# Mutating a nanobody against a bulb-type lectin domain

The target was a bulb-type lectin domain-containing protein from Pseudonocardiales, possibly a single domain of a longer chain, and the binder was a 112-residue nanobody.

Target sequence: MSDTVQSPGSLSGDQRIDSPDGQYHFGVLPDGNLAVGGPNGAEWDADIHDAPGARLDVQADGNLVLYKADGGVRWASNTSGVNAKLVMQDDRNIVLYNGDGAVLWSPNSYNK

Starting nanobody: EVQLVESGGGLVQAGGSLRLSCVASGITLGNHYMAWYRQPPGNERDWVATIIGTSTSYADSVKGRFTVSRDNAKNTLYLQMNSLEPEDTATYYCWDFDLAIWGQGTLVTVSS

In silico complex, binder last:
């Protein structure tokens, strides 16, 4: 599977992206949570449980936004960029990169 | 082979209770991020409940009536359904985020 959501793009439902080595994955959960999982189960989550049916958008403006099913914003990275992409990495980190390679956002999921 | 198998469905009168089980085989669930969904006849699959570790979350339509739990010694996810209503009629599925797999489903029919 892909390791990347290129802006503009989204993850919804039971979709996920997988690290290149296949060991780690990131997705939007049915209660609206964001999670990184691995060979032993959960590695990290955002602790969001009140946004069922949410969609995570990697927006053209460089913002990473979790929209509730009703269209409201539940969470956002509050970042700006051009040609941003969300990448699930072999080091267990989920990272939002700007098009020039700078890190825009990460929950620091690596080495945890 | 890794499988999730639901059981415990059946016909029940409104106001009644059922407990569904989802038994995992071929893997130890442990800390897996798991959920229950349901699909009412002729409708889309809807989220019901999620569990990660000891944290649980529920769809508004089932809060206070349904309880999700996990027994790691039995490698089993449960859904206790109380105060059942005809609107709870559906095929119930368990889902494992970390494995990206679904169970086969178990039918619950709630008669008025």
């Amino acid at each position: 599977m892909s390791d990347t959501v290129q802006s503009p793009g989204s993850l919804s439902g039971d979709q996920r992206i997988d690290s290149p080595d296949g060991q780690y994955h990131f997705g939007v959960l049915p209660d609206g949570n964001l999670a990184v999982g691995g060979p032993n189960g959960a590695e990290w989550d955002a602790d969001i449980h009140d946004a069922p049916g949410a969609r995570l958008d990697v927006q053209a403006d460089g913002n990473l936004v979790l929209y509730k099913a009703d269209g409201g914003v539940r969470w956002a990275s509050n970042t700006s960029g051009v040609n941003a992409k969300l990448v699930m990495q072999d080091d267990r980190n989920i990272v939002l990169y700007n098009g020039d390679g700078a890190v825009l956002w990460s929950p620091n999921s690596y080495n945890k | 082979e890794v499988q999730l198998v639901e059981s415990g469905g059946g016909l029940v009168q409104a106001g009644g209770s059922l407990r569904l089980s989802c038994v995992a085989s071929g893997i130890t669930l442990g800390n897996h991020y798991m959920a229950w969904y349901r699909q009412p006849p002729g409708n889309e699959r809807d989220w019901v409940a999620t569990i990660i570790g000891t944290s649980t979350s529920y769809a508004d339509s089932v809060k206070g009536r349904f309880t999700v739990s996990r027994d790691n010694a039995k490698n089993t996810l449960y859904l206790q359904m109380n105060s059942l209503e005809p609107e709870d009629t559906a095929t119930y599925y368990c889902w494992d985020f970390d494995l990206a797999i679904w169970g086969q489903g178990t039918l619950v029919t709630v008669s008025s």

The site combined strand residues of the target, including His25, Gly27, Leu29 and Ala35, with loop residues such as Arg16, Pro30, Asp31, Gly41, Ala42 and His49. Numbering runs sequentially along each chain, without an antibody scheme, and mutations always refer to the nanobody.

At the start, the nanobody's CDR1 met the target's Leu29, Asn33, Ala35 and Ala42, CDR2 reached Asp31 and Ala42, and CDR3 lay across Arg16 and the strands. Framework residues Tyr37 and Trp47 rested against target Pro30. All structures and binding changes here came from a model's predictions of each interface, and none was measured.

Round 1. For predicted binding to the target, Y33F/S57P was detrimental. In CDR1, Tyr33 had hydrogen-bonded to target Asn33, which phenylalanine could not do, although it still touched Leu29 and Ala35. In CDR2, proline gave up Ser57's hydrogen bond to target Asp31 and leaned on His49. Either loss could have mattered.

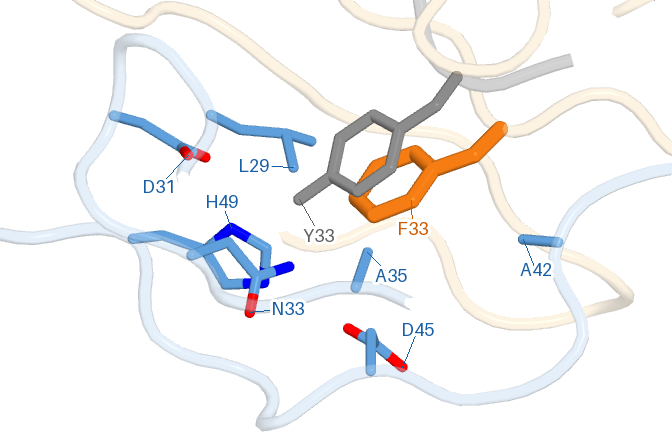
Y33F near target Leu29, Asn33 and Ala35, with the old side chain in gray, the new one in orange and target residues in blue. Dashes in these pictures mark polar contacts in a single prediction; the text goes by what most predictions agree on, which may be fewer bonds.

Round 2. With Y33D/F97N, the nanobody's expected engagement was severely impaired, and it could not be placed reliably on the target. Phe97 in CDR3 had covered the target's His25, Gly27, Leu29 and Ala35. Swapping both aromatic rings for short polar groups probably left this largely nonpolar patch poorly covered.

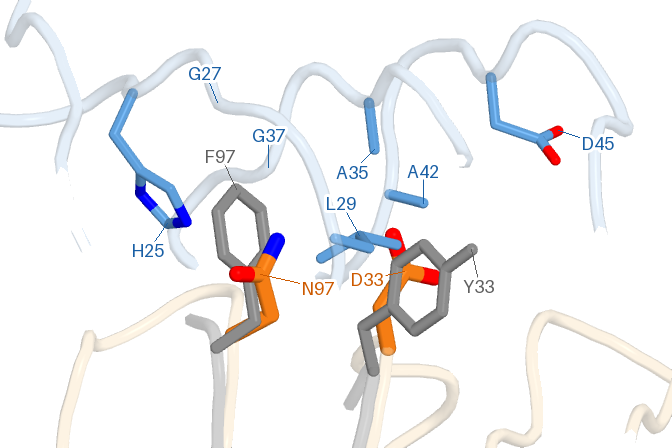
F97N and Y33D with target His25, Gly27, Leu29 and Ala35.

Round 3. The Y33N/T54G variant was a worse predicted binder than the current lead, still the starting design. Asn33 in the binder touched only target Ala42, abandoning the tyrosine's contacts with Leu29, Asn33 and Ala35. CDR2 position 54 had no consistent contact either way, though glycine could have loosened the loop.

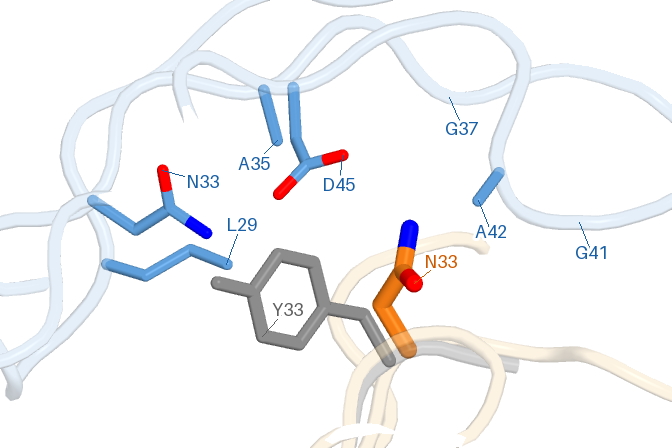
Y33N among target Leu29, Asn33, Ala35 and Ala42.

Round 4. S55T/L99Q was beneficial in the model and became the current lead. Ser55 in CDR2 had made no lasting contact, whereas threonine, with its extra methyl group, rested against target His49. CDR3 position 99 only grazed target Arg16 before and after. The new contact was a plausible cause, but neither mutation was tested alone.

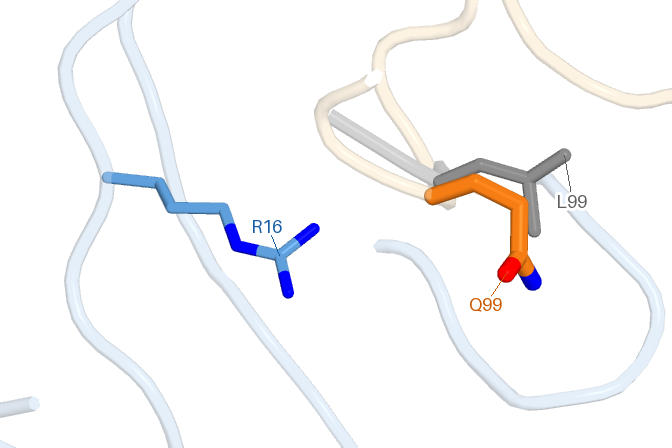
L99Q beside target Arg16.

Round 5. Adding N31R/Y33L enhanced the predicted engagement, and both mutations were kept. The contacts did not explain the gain. The binder's Asn31 had hydrogen-bonded to the backbone of target Ala42, while arginine merely brushed that loop. Leu33 retained target Leu29 but lost the tyrosine's hydrogen bonds, which in the previous lead had reached Asp31 and Asn33.

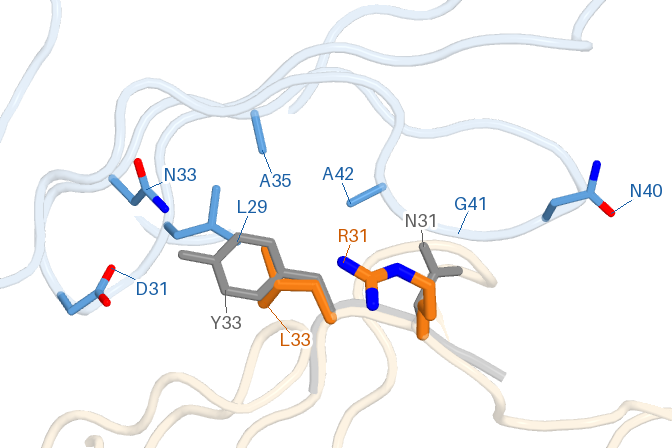
Y33L and N31R with target Leu29, Asp31, Asn33 and Ala42.

Round 6. The T50K/I52Y variant was a far worse predicted binder than the current lead, with no dependable binding position. In CDR2, Thr50 had sat just beside target Pro30 and Asp31, and Ile52 against Ala42 and Asp45. Both replacements were larger, so crowding was a reasonable suspect.

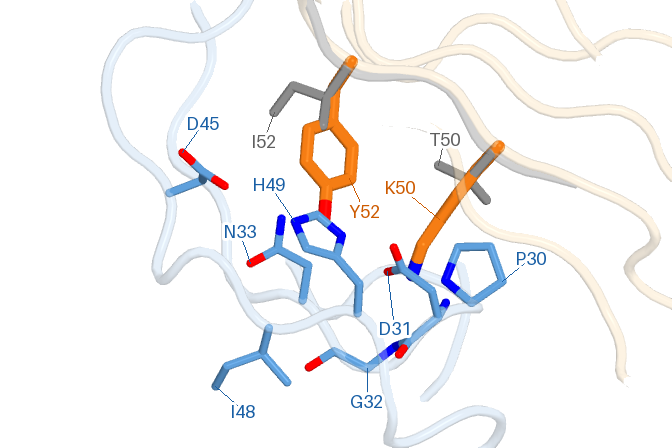
I52Y and T50K laid onto the earlier design's pose, near target Pro30, Asp31 and Asp45.

Round 7. For computed binding, L33A was beneficial, and it was carried forward. Alanine still reached target Leu29, while the binder's Phe97 gained contact with target Phe26 and Ala35. This single mutation suggested that less bulk at position 33 let the neighboring ring settle more fully onto the strands.

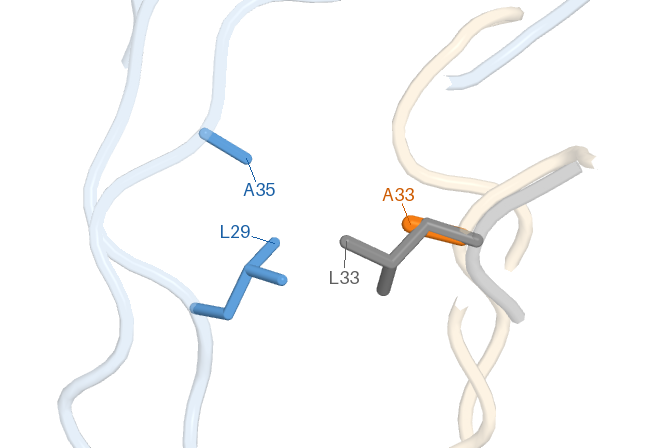
L33A with target Leu29 and Ala35.

Round 8. With F97M/A100D, expected engagement fell sharply. Phe97 had spread across the target's Arg16, His25, Phe26, Gly27, Leu29 and Ala35, with a backbone hydrogen bond to Arg16. Methionine touched only Pro30, and the binder's Ala33 and Trp95 also let go of Leu29. A flexible chain seemed a poor substitute for a flat ring, while position 100 in CDR3 stayed at the fringe of target Arg16.

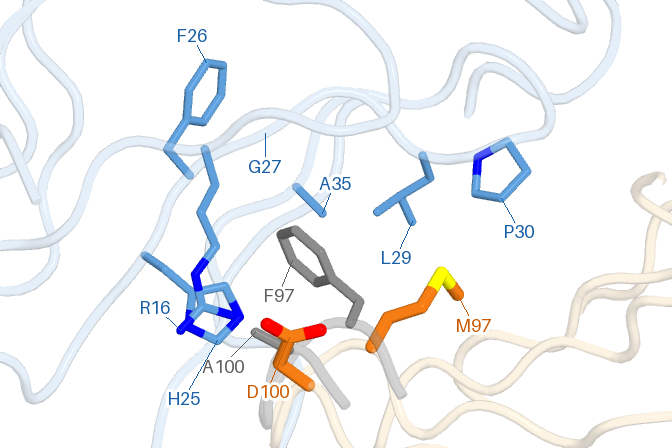
F97M and A100D with target Arg16, His25, Leu29 and Pro30.

Round 9. T55S/D98S gave a much weaker predicted binder than the current lead. Ser55 largely withdrew from target His49. In CDR3, Asp98 had hydrogen-bonded to target His25 and lain against Gly41. Serine bonded through its backbone to Arg16 and His25 and reached the Gly38 backbone, but lost Gly41. A backbone hydrogen bond between the binder's Arg31 and target Ala42, present in the lead, also disappeared.

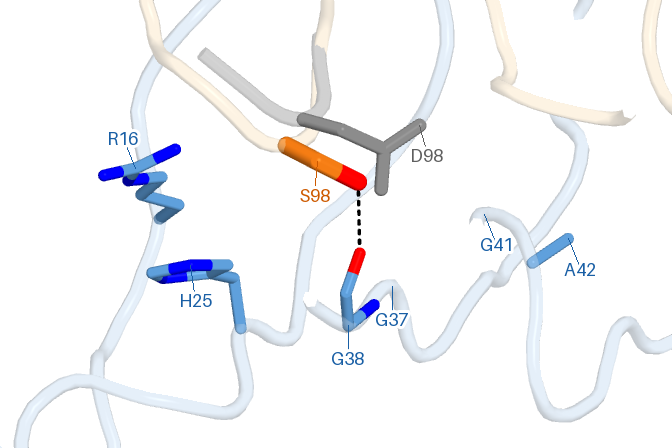
D98S with target Arg16, His25, Gly38 and Gly41.

Round 10. D98Q alone was detrimental to modelled binding. Glutamine touched target Gly37 and hydrogen-bonded to the Gly41 backbone, but no longer lay against His25. CDR1 suffered too, as Arg31 lost its bond to target Ala42 and His32 lost contact with Gly41. The longer side chain may have nudged the two molecules apart there.

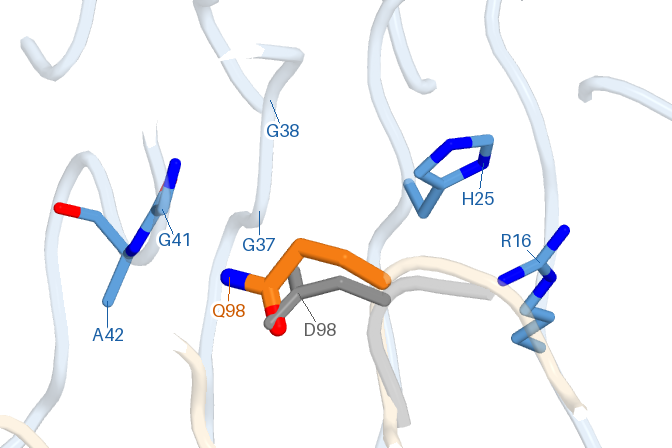
D98Q with target His25, Gly37, Gly41 and Ala42.

Round 11. With I52V/D98E, predicted engagement was badly impaired. The smaller Val52 kept target Asp45 but lost Ala42. Glu98 preserved the negative charge and the backbone bond to target Arg16, yet lost His25 and lay against Gly37 and Gly41. Charge alone apparently could not rescue this pair of conservative swaps.

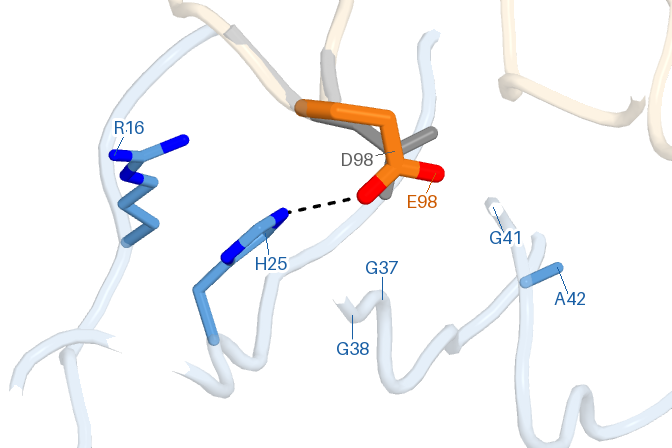
D98E with target Arg16, His25, Gly37 and Gly41.

Round 12. The R31F/F97R variant was computed to bind far worse than the current lead. Phe31 lacked the backbone bond to target Ala42. Arg97 hydrogen-bonded to target His25 and still touched Leu29, but left Phe26, Gly27 and Ala35 uncovered, and the binder's Ala33 lost Leu29. A new polar bond probably could not pay for the missing ring.

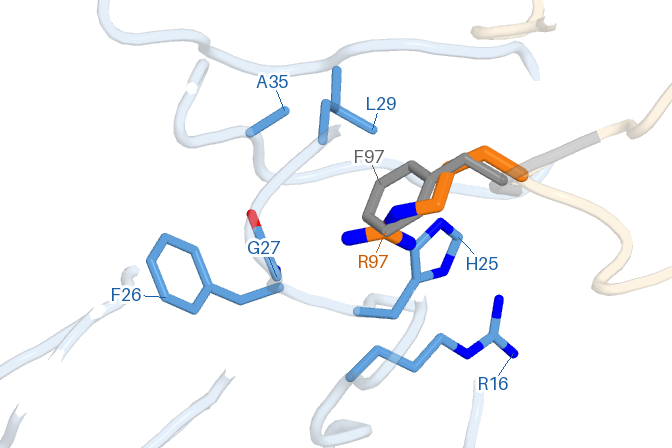
F97R with target His25, Phe26, Gly27, Leu29 and Ala35.

Round 13. For predicted binding, S57L/F97Y was strongly detrimental, and the model found no convincing arrangement of the complex. Leucine removed the hydroxyl that Ser57 had offered target Asp31. Tyrosine added one to a ring already lying close against the target's strands. Either could have been responsible.

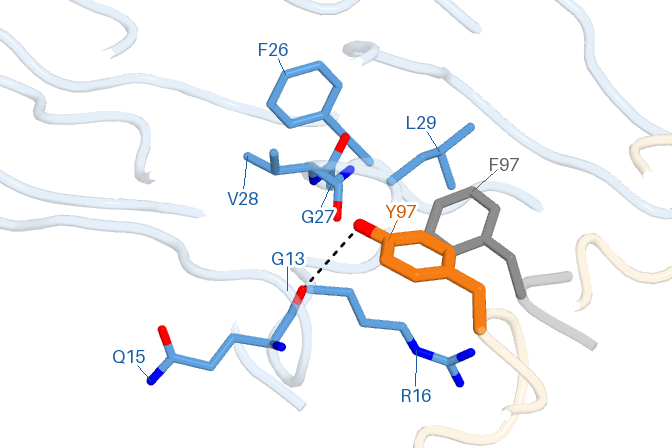
F97Y near target Arg16, Phe26, Gly27 and Leu29.

Round 14. With A33P/D98N, expected engagement was enhanced, and this became the current lead. Pro33 touched target Ala42 as well as Leu29. Asn98 made backbone bonds to target Arg16 and His25 and also bonded to the backbones of Gly38 and Gly41. Unlike aspartate, its amide could donate hydrogen bonds, a likely advantage beside exposed backbone. The binder's Phe97 traded target Ala35 for Gly37, and His32 lost Gly41. The two mutations shared the credit.

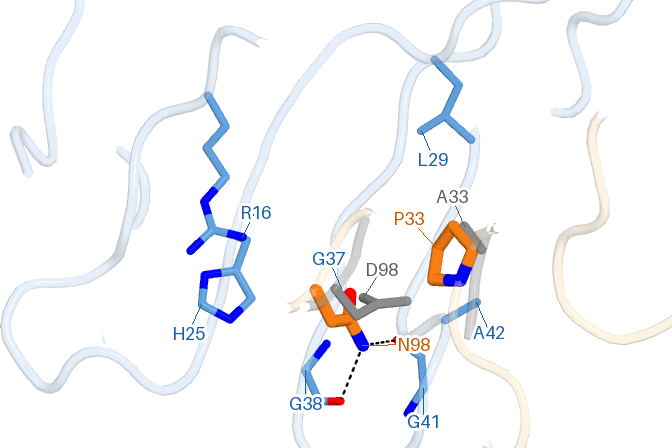
D98N and A33P with target His25, Leu29, Gly38, Gly41 and Ala42.

Round 15. The A100D variant was about as good a predicted binder as the current lead, and it was not kept. Aspartate, like alanine, only skimmed target Arg16, so the opposite charges brought no evident benefit. This pointed to F97M as the likelier cause of the drop in round 8.

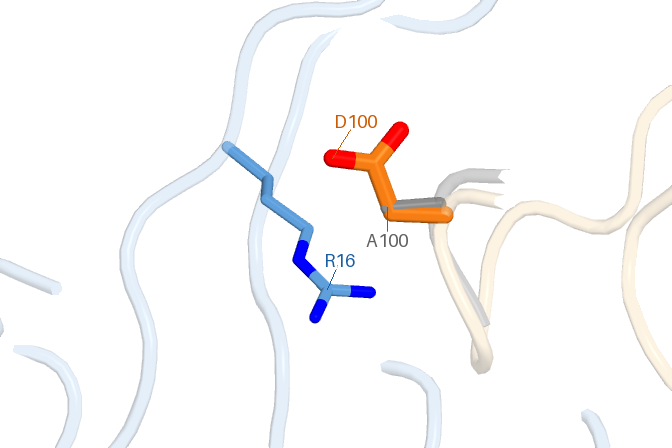
A100D beside target Arg16.

Round 16. P33V/S57N was highly detrimental in the model. Valine kept proline's contacts with target Leu29 and Ala42, but Asn57 hydrogen-bonded to His49 in place of Asp31. The binder's Thr50 lost target Asp31, Thr55 lost His49, and Arg31 lost its bond to Ala42. A new contact between Trp95 and target Asp14 did not offset what looked like a shifted CDR2.

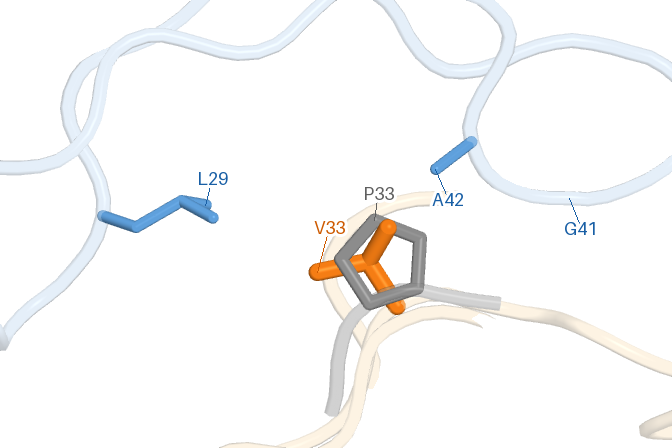
P33V with target Leu29, Gly41 and Ala42.

Round 17. With H32Y/N98V, predicted engagement was greatly reduced. In CDR1, Tyr32 went from histidine's glancing contact to touching target Asn40 and Gly41 and bonding to the Pro39 backbone. Val98 kept its backbone bonds but had no polar group for target Gly38 and Gly41, and the binder's Arg31 again lost its bond to Ala42. The losses apparently outweighed the additions.

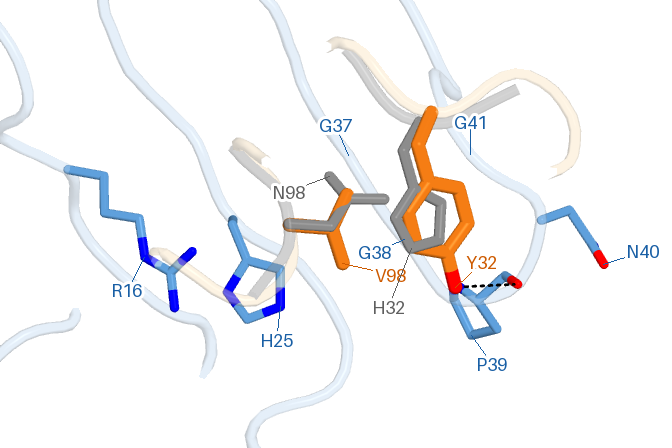
N98V and H32Y with target His25, Gly38, Pro39, Asn40 and Gly41.

Round 18. P33L/Q99Y produced a far worse predicted binder than the current lead. Leu33 still touched target Leu29 and Ala42, and Tyr99 remained marginal to Arg16. The losses lay elsewhere: the binder's Arg31, Thr50 and Trp95 parted from target Ala42, Asp31 and Leu29, respectively. Extra bulk at 33 may have propped the interface open, consistent with round 7, though Q99Y could have contributed.

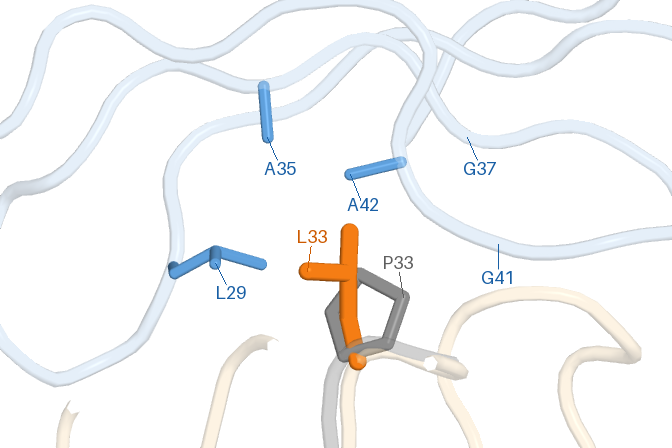
P33L with target Leu29, Ala35 and Ala42.

Round 19. For modelled binding, T50K alone was severely detrimental, leaving no reliable placement on the target. Thr50 had nestled against target Asp31. Lysine might seem a natural partner for that acid, but it probably had no room. This mutation could by itself have accounted for round 6.

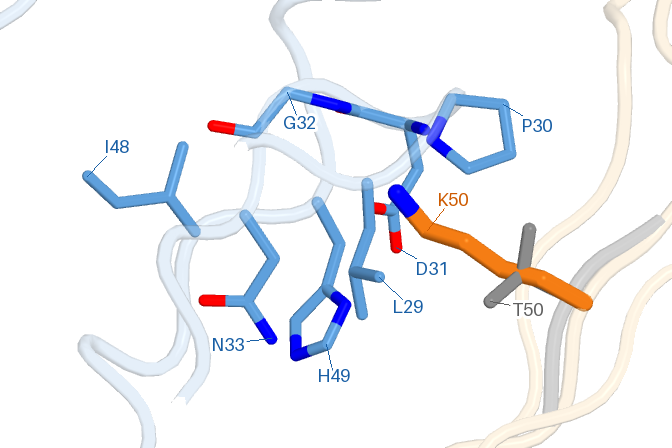
T50K laid onto the earlier design's pose, near target Pro30, Asp31 and His49.

The best design was the lead from round 14, carrying N31R/Y33P/S55T/D98N/L99Q. It was predicted to bind far better than the start, with a confidently modelled interface.

Final nanobody: EVQLVESGGGLVQAGGSLRLSCVASGITLGRHPMAWYRQPPGNERDWVATIIGTTTSYADSVKGRFTVSRDNAKNTLYLQMNSLEPEDTATYYCWDFNQAIWGQGTLVTVSS

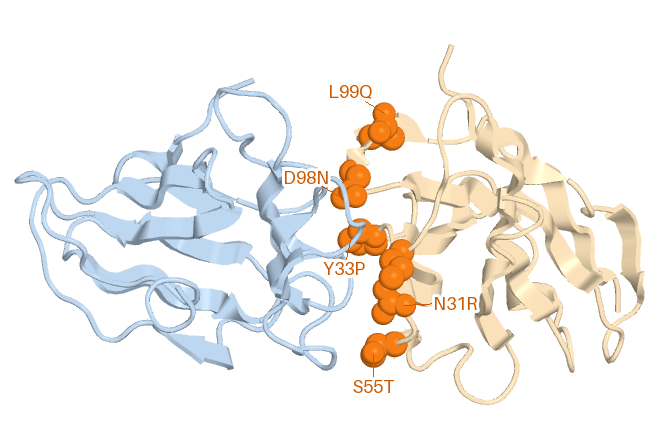
The whole final complex, with the target in pale blue, the binder in pale orange and side chains that differ from the start as orange spheres.

The predictions favored a nanobody anchored by CDR3. Phe97 laid a flat, nonpolar ring over the target's His25 to Leu29 stretch, and every variant replacing it fared far worse, although each carried a second mutation. Beside it, position 98 did best with asparagine, a short amide able to reach the backbones of target Gly38 and Gly41. Tyr37, Trp47 and Trp95, never mutated, supplied aromatic cover for target Pro30.

In CDR1, the predictions favored a compact nonpolar residue at 33, alanine or proline, against target Leu29, along with an intact backbone bond from position 31 to Ala42. In CDR2, they favored Thr50 and Ser57 at target Asp31, Ile52 against Ala42 and Asp45, and Thr55 at His49. Position 100 tolerated aspartate. The clearest things to avoid were lysine at 50, a longer side chain at 98, and changes that cost the ring at 97 or the hydroxyl at 57.